Scientist: How does an antibody grip a surface where charged side chains lie beside hydrophobic ones, and much of the site is loop? Covering a charge costs it water, so the binder has to offer something in return. The target is a DUF1653 domain-containing protein from Bacillota.

Its sequence is: MDRELPRQDEIWRHFKNKLYRIVAIAQHTETGEQLVVYQAMYGDGGTYARPLDMFMSEVDRDKYPEVEQEYRFVRVE

The starting antibody Fv is: VH: QVQLQESGPGLVKPSQTLSLTCSFSGFSLTNSAFIVGWIRQPSGKGLEWLAYIDWDDEKDYNPSLKSRLTISKDTSKNQVSLKITSVTAADTAVYFCARELSGKLDYWGQGTLVTVSS VL: DIQMTQSTSSLSASVGDRVTITCRASQRIYNSLAWYQQKPGKAVKLLIYYAKKLYSGVPSRFSGSGSGTDYTLTISSLQQEDFATYFCQQHFNGPLTFGQGTKLEIK

Folding the sequences together gives this model.
């Protein structure tokens, strides 16, 4: 899939209607794995990291057949 | 087909606890993205969100009412309950339960009127 | 808390009219806005979500527009069954909040 990668300061929405601001794509120094670093726009504003492949992945349709959004995260702005 | 129905006491005296039950069908809270919530509407006034509960027993309450609210669920019975303690006339309203999916309230019950009066 | 304001509490209109109802948020909500229709004694119906997406089964005469803090529901050609109260709701951040409602009455 040729979806564009997340960029700093973009706003992305998780399929459970949670919005996040992208901080960076970082490389894990020990594993070499790329991580998307993002900050919650809700609650206390926690900062999280997720493997890029997982961040860009599709919603699990076997578990969540009711969800309209195709991907776990989609860009809003 | 998705249906939600509220049940409640109709009349409650001031200072007592109001208990409401939402019975639903056509979906399950077990391992799903669905959320069930409560909204109320005083006569001739706007809608006020009260509380949500999801499949993972995560709960969220309206901060202005949080100290008086308790939401709970019984997933085996497809029921969600709301309790409001220390009620006053300001709690007189039609109470709705609704299903939320991805931020939108796509199915609502018809509502049940609760009157707080001596 | 995010306040949602519908500046018009009631509108009078005739069948066939184009009707516009506005809603303003006290801060940016990133198109996380829904529109609902309420009739006495009936379950509330979802019309529009994500500001512009038409909910399944809702007639195409309903449309949503707007961005940032300013949003609009439009009924392109009013029908007899469209006389109701309409309210917006932000679904960006808790507590979820609703506009006060705009009652659409027959002229």
């Amino acid at each position: 899939m040729d979806r564009e990668l997340p960029r700093q300061d973009e706003i992305w929405r998780h399929f459970k209607n949670k919005l996040y601001r992208i901080v960076a794509i970082a490389q894990h120094t020990e594993t070499g794995e790329q991580l998307v670093v993002y900050q919650a726009m809700y609650g206390d504003g926690g900062t999280y990291a997720r493997p890029l492949d997982m961040f860009m992945s599709e919603v699990d349709r076997d578990k969540y057949p009711e969800v309209e959004q195709e991907y776990r995260f989609v860009r809003v702005e | 087909q998705v249906q939600l129905q509220e049940s409640g006491p109709g009349l409650v005296k001031p200072s007592q606890t109001l208990s409401l039950t939402c019975s639903f069908s056509g979906f399950s809270l077990t391992n799903s993205a669905f959320i069930v919530g409560w909204i109320r509407q005083p006569s001739g006034k706007g809608l006020e969100w009260l509380a949500y509960i999801d499949w993972d027993d995560e709960k969220d309450y309206n901060p202005s009412l949080k100290s008086r609210l308790t939401i709970s669920k019984d997933t085996s019975k497809n029921q969600v309950s709301l309790k409001i303690t220390s009620v006053t006339a300001a709690d007189t309203a039609v109470y709705f339960c609704a299903r939320e999916l991805s931020g939108k309230l796509d199915y609502w019950g018809q509502g049940t009127l609760v009157t707080v009066s001596s | 808390d995010i306040q949602m304001t519908q500046s018009t509490s009631s509108l009078s209109a005739s069948v066939g009219d184009r009707v516009t109802i506005t809603c303003r948020a006290s801060q940016r909500i990133y198109n996380s806005l829904a529109w609902y229709q309420q009739k006495p004694g009936k379950a509330v119906k979802l019309l529009i979500y994500y500001a512009k997406k038409l909910y399944s089964g809702v007639p195409s005469r309903f449309s949503g527009s707007g961005s940032g803090t300013d949003y609009t529901l439009t009924i392109s050609s009013l029908q007899q069954e469209d006389f109701a109260t309409y309210f917006c709701q932000q679904h960006f951040n808790g507590p979820l909040t609703f506009g006060q409602g705009t009652k659409l009455e027959i002229k």

Colleague: The structures and binding effects here are all computed estimates, which experiments would have to confirm. Numbering runs sequentially along each chain. Binder residues carry VH or VL, and residues without either label belong to the target. The site includes Ile11, Arg13, Asn17, Leu19 and Glu77 on strands, with Phe15, Lys16, Met41, Tyr42, Tyr64, Glu66 and Glu68 in loops.

Scientist: Does VH S32F/A33F make the binder less effective than the starting design, our first reference?

Colleague: Yes, it is predicted to be far less effective. In CDR-H1, VH Ser32 grazes Tyr64 and Glu66, while VH Ala33 rests against both and makes a backbone hydrogen bond to Glu66. The variant has no reliable bound arrangement. Two rings may be too bulky here, though neither can be blamed alone.

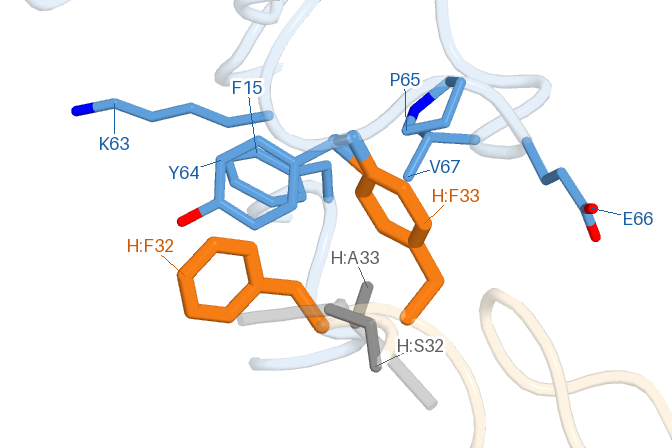
VH S32F/A33F is shown near target Phe15, Tyr64 and Glu66, with old side chains gray, new ones orange and target residues blue. Each close-up shows one of several predicted models, with close polar atoms joined by dashes; only those that persist from model to model count as bonds in the text.

Scientist: Does VH F34N with VL N93D bring about stronger binding than the reference?

Colleague: No, predicted binding weakens sharply. VH Phe34 in CDR-H1 lies against Glu66, and VL Asn93 in CDR-L3 touches Tyr42 and hydrogen-bonds to the Met41 backbone. With both replaced, the binder cannot be placed with confidence, so there are no new contacts to explain the loss.

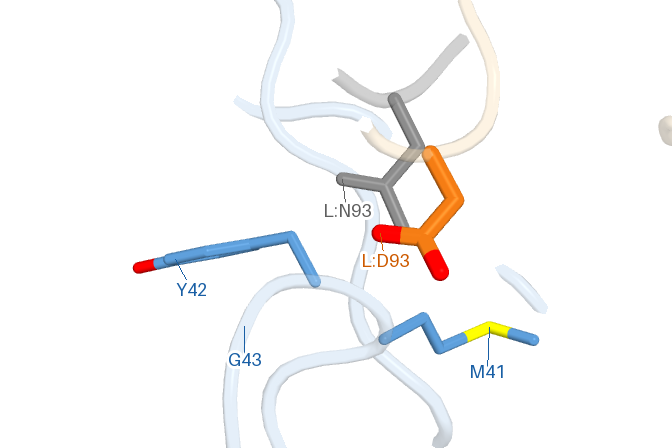
VL N93D is shown with target Met41, Tyr42 and Gly43.

Scientist: Where does the VL R28K/Y49P variant stand relative to the reference?

Colleague: Behind it, in predicted binding. VL Arg28 in CDR-L1 forms a salt bridge with Glu77, and framework VL Tyr49 leans on Glu68 and hydrogen-bonds to it. Neither replacement holds a steady contact, although lysine keeps the charge. The binder shifts, gaining contacts with Val76 and Lys16 while VL Tyr30 leaves Ile11 and Met41. Either substitution could be responsible.

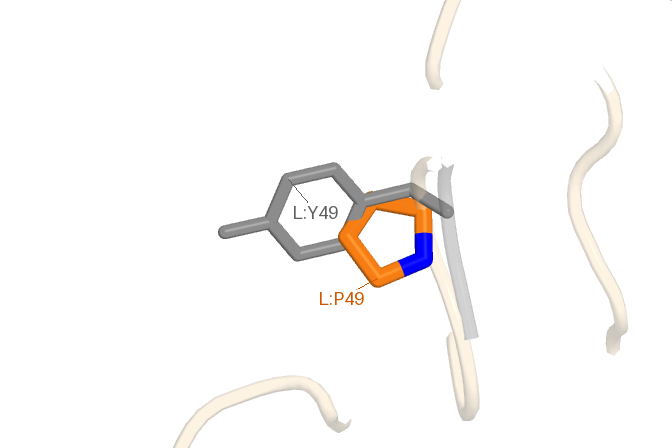
VL Y49P is shown with the old binder laid onto the new pose and no target residue close enough to draw.

Scientist: Determine whether binding rises after VL H91T.

Colleague: Yes, computed binding rises, and this variant becomes the reference. VL His91 in CDR-L3 hydrogen-bonds to Asn17 through both backbone and side chain, whereas threonine keeps only the backbone bond. The contacts do not explain the gain; perhaps the smaller residue fits more easily.

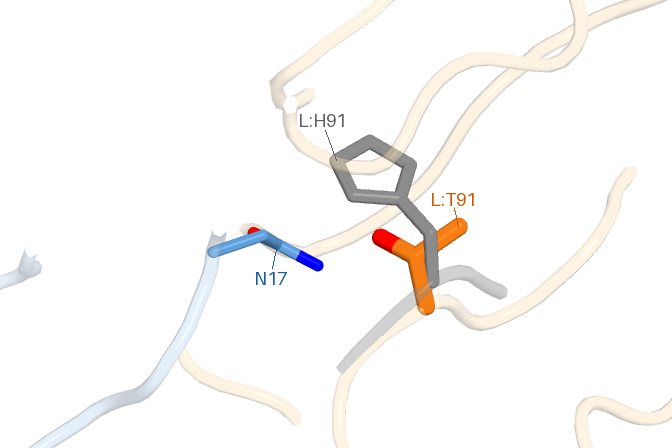
VL H91T is shown beside target Asn17.

Scientist: Is this binder improved by VH L101F?

Colleague: It appears not; modelled binding worsens greatly. VH Leu101 in CDR-H3 sits against Glu66. Phenylalanine reaches Val67 as well, but VH Ala33 loses its packing and backbone bond with Glu66, and VL Asn93 leaves Tyr42. The larger ring may win its extra contact by displacing other parts of the interface.

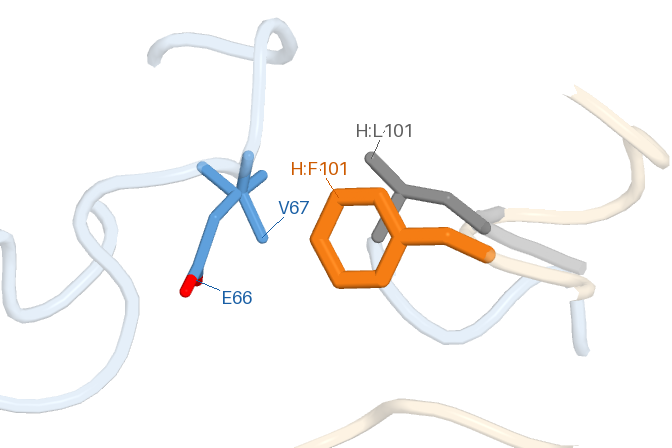
VH L101F is shown with target Glu66 and Val67.

Scientist: Does VH F34G render the binder less effective?

Colleague: Yes, it is expected to bind less well. Glycine only brushes Glu66, where the ring had packed. Contacts with Phe15, Lys16 and Glu66 appear elsewhere, but VH Ala33 stops packing against Glu66, and VH Ser102 loses its hydrogen bond to the Phe15 backbone. Removing the side chain may leave CDR-H1 too loose.

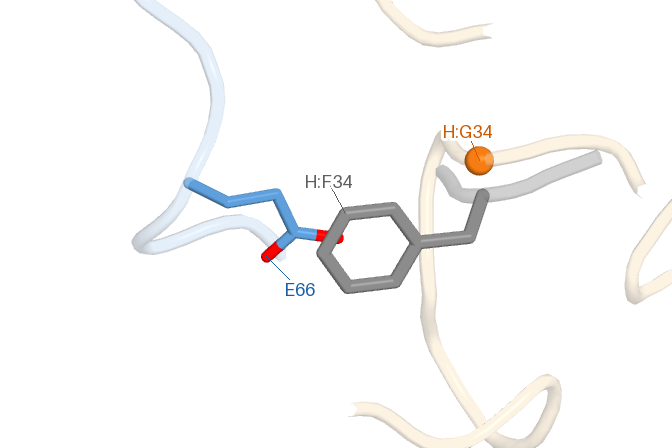
VH F34G is shown beside target Glu66.

Scientist: Does VL Y50Q/K53N produce stronger binding?

Colleague: No, predicted binding roughly matches the reference, which stays. In CDR-L2, glutamine lies against Arg13 as VL Tyr50 did, while asparagine gives up the salt bridge from VL Lys53 to Glu68. New hydrogen bonds to Arg13, from VL Ser32 and the VL Tyr30 backbone, may compensate.

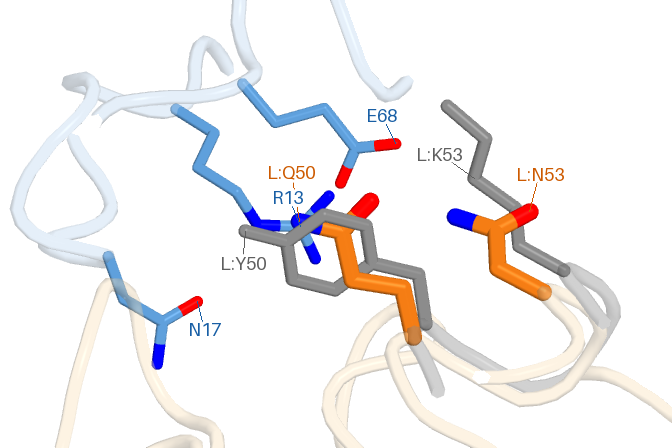
VL Y50Q/K53N is shown with target Arg13, Asn17 and Glu68.

Scientist: Where does VL Y30F stand against the reference?

Colleague: About level in computed binding, so tyrosine stays. Either ring at this CDR-L1 position covers the hydrophobic patch of Ile11, Leu19 and Met41, suggesting that the hydroxyl adds little.

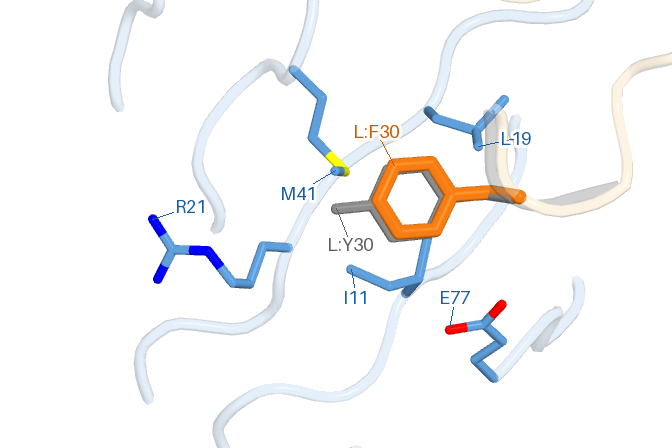
VL Y30F is shown with target Ile11, Leu19, Arg21, Met41 and Glu77.

Scientist: Does binding rise after VL Y30T?

Colleague: No, it is predicted to fall. Threonine leaves that patch and touches Val76. The binder moves, gaining salt bridges to Lys16 and Asp44 but losing packing against Arg13, Met41 and Tyr42. Since phenylalanine is tolerated, the likely requirement is a broad hydrophobic face, which threonine is too small to supply.

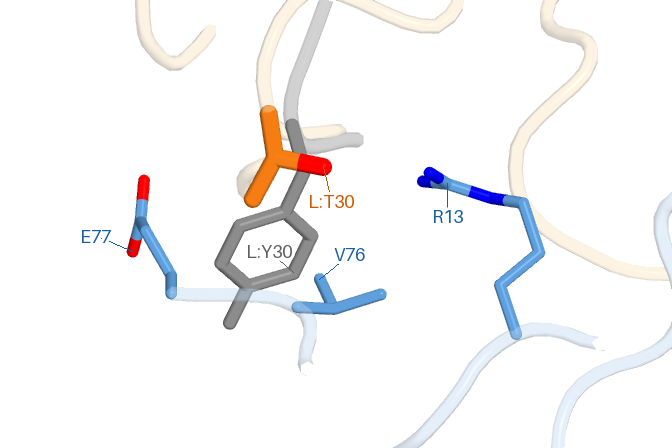
VL Y30T is shown with target Arg13, Val76 and Glu77, with the old binder laid onto the new pose.

Scientist: Is the binder improved by VH L101T?

Colleague: Apparently not; modelled binding worsens. Threonine loses leucine's hold on Glu66, and the same VH Ala33 and VL Asn93 contacts disappear as with phenylalanine, despite new hydrogen bonds to Arg13. With both a larger and a smaller replacement falling behind, leucine's size and shape seem to matter.

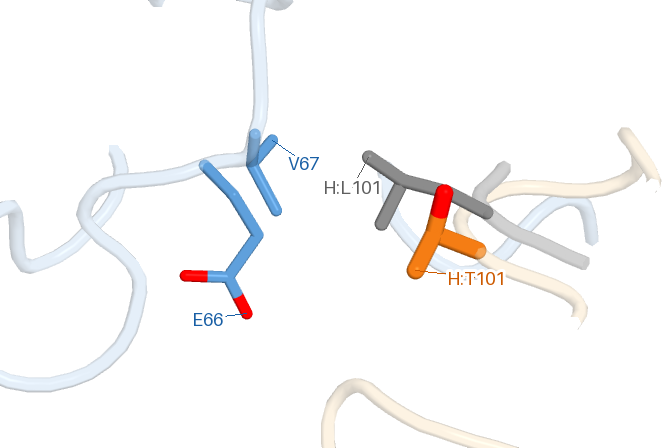
VH L101T is shown with target Glu66 and Val67.

Scientist: Does VH F34N/W55D with VL N93D make the binder less effective?

Colleague: No, it is predicted to be more effective, and becomes the reference. In CDR-H2, VH Trp55 only grazed Lys16, whereas aspartate forms a salt bridge with it. VL Asp93 keeps the Tyr42 contact and adds a hydrogen bond to the Gly43 backbone. VH Asn34 scarcely reaches Glu66, and VH Ala33 trades Glu66 for Lys16, but VH Arg99 and VH Lys104 now pair with Glu66 and Glu68, respectively.

Two of these substitutions fared very badly together earlier. This variant also has VH Asp55 and VL Thr91, so context seems decisive, though no single change can take the credit.

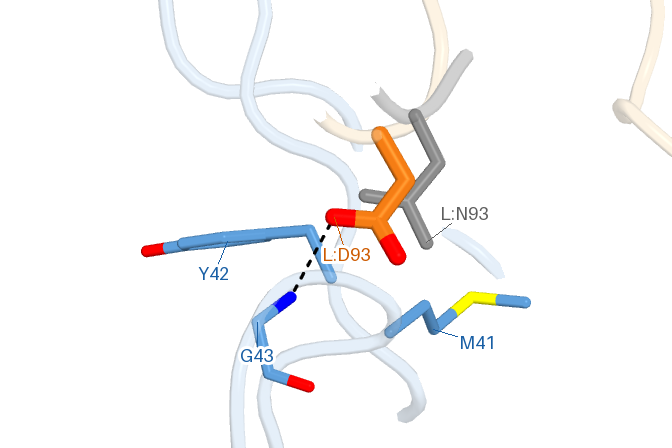
VL N93D is shown beside target Met41, Tyr42 and Gly43.

Scientist: Does VH D56N with VL D93S bring about stronger binding?

Colleague: No, computed binding is about the same, and neither is kept. VH Asp56 in CDR-H2 had only a faint contact with Lys16, which asparagine loses. Serine merely skims Tyr42 and Gly43, and VH Ala33 leaves Lys16. The contacts of VL Asp93 therefore look dispensable in this combination.

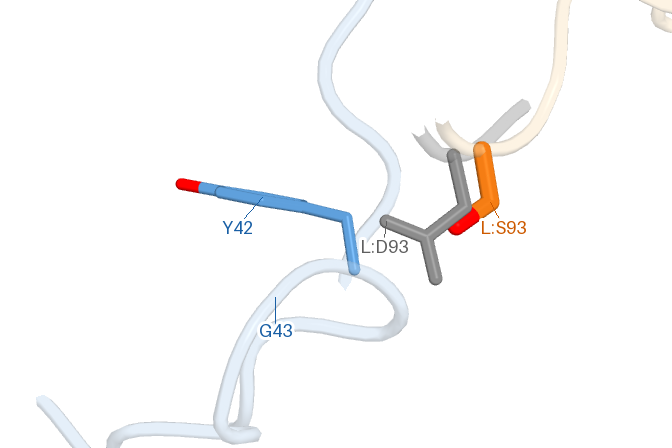
VL D93S is shown with target Tyr42 and Gly43.

Scientist: Where does VH D56E with VL S32T stand?

Colleague: Ahead in predicted binding, making it the new reference. VL Ser32 in CDR-L1 hardly reaches Leu19, while threonine, with its extra methyl group, settles against it. VL Tyr49 gains packing against Glu68, and VL Thr91 adds a hydrogen bond to Asn17. VH Glu56 has no steady contact, where aspartate brushed Lys16. Better hydrophobic packing is a plausible cause, but the two substitutions are not separated.

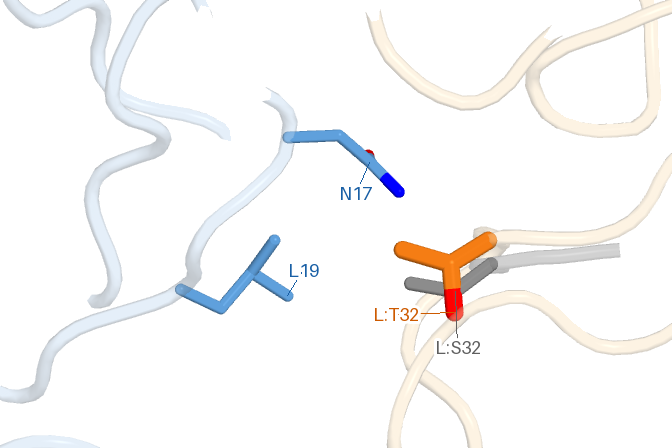
VL S32T is shown with target Asn17 and Leu19.

Scientist: Determine whether binding rises after VL T32D/T91H/D93N.

Colleague: No, it falls steeply in the prediction. VL Asp32 exchanges packing against Leu19 for a salt bridge with Arg13. VL His91 still bonds to Asn17 but lacks the backbone bond, and VL Asn93 leaves Tyr42 and Gly43 to graze Met41. The binder shifts, with VL Tyr30 losing Leu19 and VH losing hydrogen bonds to Glu66 and Phe15. The new contacts apparently cannot repay so much disruption.

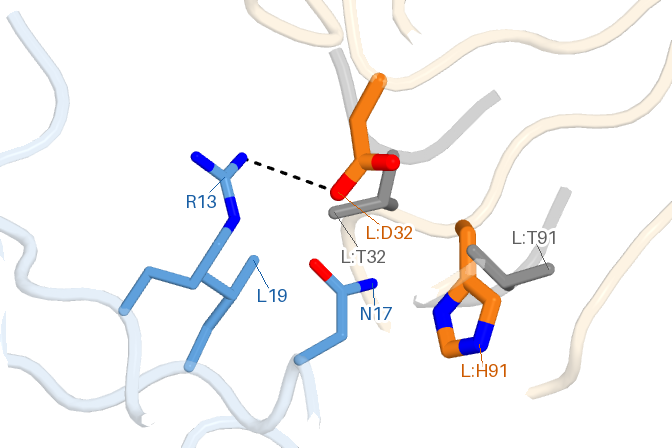
VL T32D/T91H is shown with target Arg13, Asn17 and Leu19.

Scientist: Is the binder improved by VH D55A?

Colleague: It appears not; predicted binding hardly changes, and aspartate stays. In the current reference, VH Asp55 only brushes Lys16. Alanine makes no steady contact, and VH Asn34 loses its hydrogen bond to Glu66, but VH Glu56 forms a salt bridge with Lys16. The neighbouring acids may be able to cover for each other.

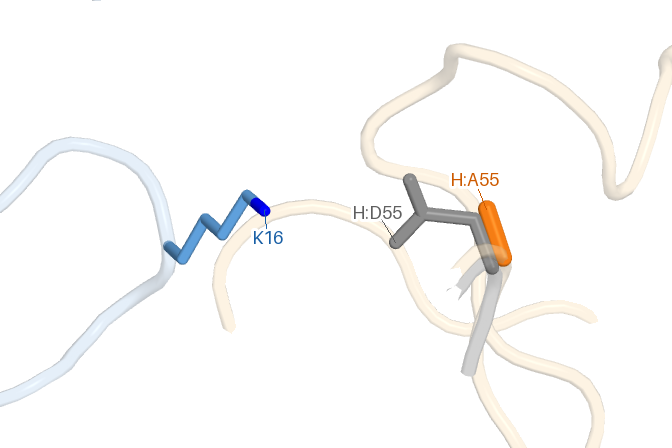
VH D55A is shown beside target Lys16.

Scientist: Does VH N34D with VL Y49R render the binder less effective?

Colleague: Yes, far less effective by prediction. In the reference, VH Asn34 hydrogen-bonds to Glu66, and VL Tyr49 both bonds to and rests against Glu68. No dependable complex emerges for the variant. Aspartate might repel Glu66, and arginine might fail to replace the ring despite its suitable charge, but their effects cannot be separated.

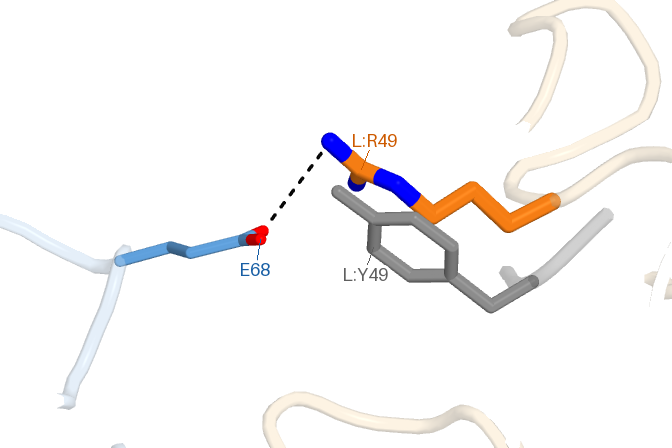
VL Y49R is shown beside target Glu68.

Scientist: Which design comes out best overall?

Colleague: The one carrying VH F34N/W55D/D56E and VL S32T/H91T/N93D. It is predicted to bind far better than the start, with a confidently modelled interface.

Its sequence is: VH: QVQLQESGPGLVKPSQTLSLTCSFSGFSLTNSANIVGWIRQPSGKGLEWLAYIDDEDEKDYNPSLKSRLTISKDTSKNQVSLKITSVTAADTAVYFCARELSGKLDYWGQGTLVTVSS VL: DIQMTQSTSSLSASVGDRVTITCRASQRIYNTLAWYQQKPGKAVKLLIYYAKKLYSGVPSRFSGSGSGTDYTLTISSLQQEDFATYFCQQTFDGPLTFGQGTKLEIK

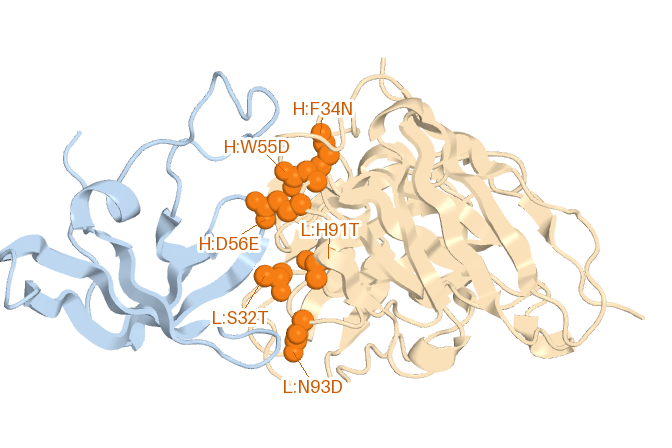
The whole final complex is shown with the target pale blue, the binder pale orange and side chains that differ from the start as orange spheres.

Scientist: What does this target want from a binder?

Colleague: The predictions favor hydrophobic cover for Ile11, Leu19 and Met41: an aromatic ring at VL position 30, supported by VL Phe92 and VL Thr32. They prefer threonine to histidine at VL position 91, facing Asn17, and leucine at VH position 101, against Glu66.

Around these, the favored design pairs the target's acids with bases and hydrogen-bond donors. VH Arg99 and VH Asn34 meet Glu66, VH Lys104 and VL Tyr49 meet Glu68, and VL Arg28 meets Glu77. Small VH Ala33 fits against Tyr64, VH Ser102 bonds to the Phe15 backbone, and an acid in CDR-H2 near Lys16 may help. VL positions 50 and 53 appear more forgiving.

The predictions argue against threonine at VL position 30, glycine at VH position 34, and phenylalanine or threonine at VH position 101. Less certainly, because the substitutions come in groups, they discourage crowding VH positions 32 and 33, replacing VL Tyr49, or putting an acid at VH position 34 or VL position 32. A new salt bridge seems worthwhile only when the surrounding fit survives.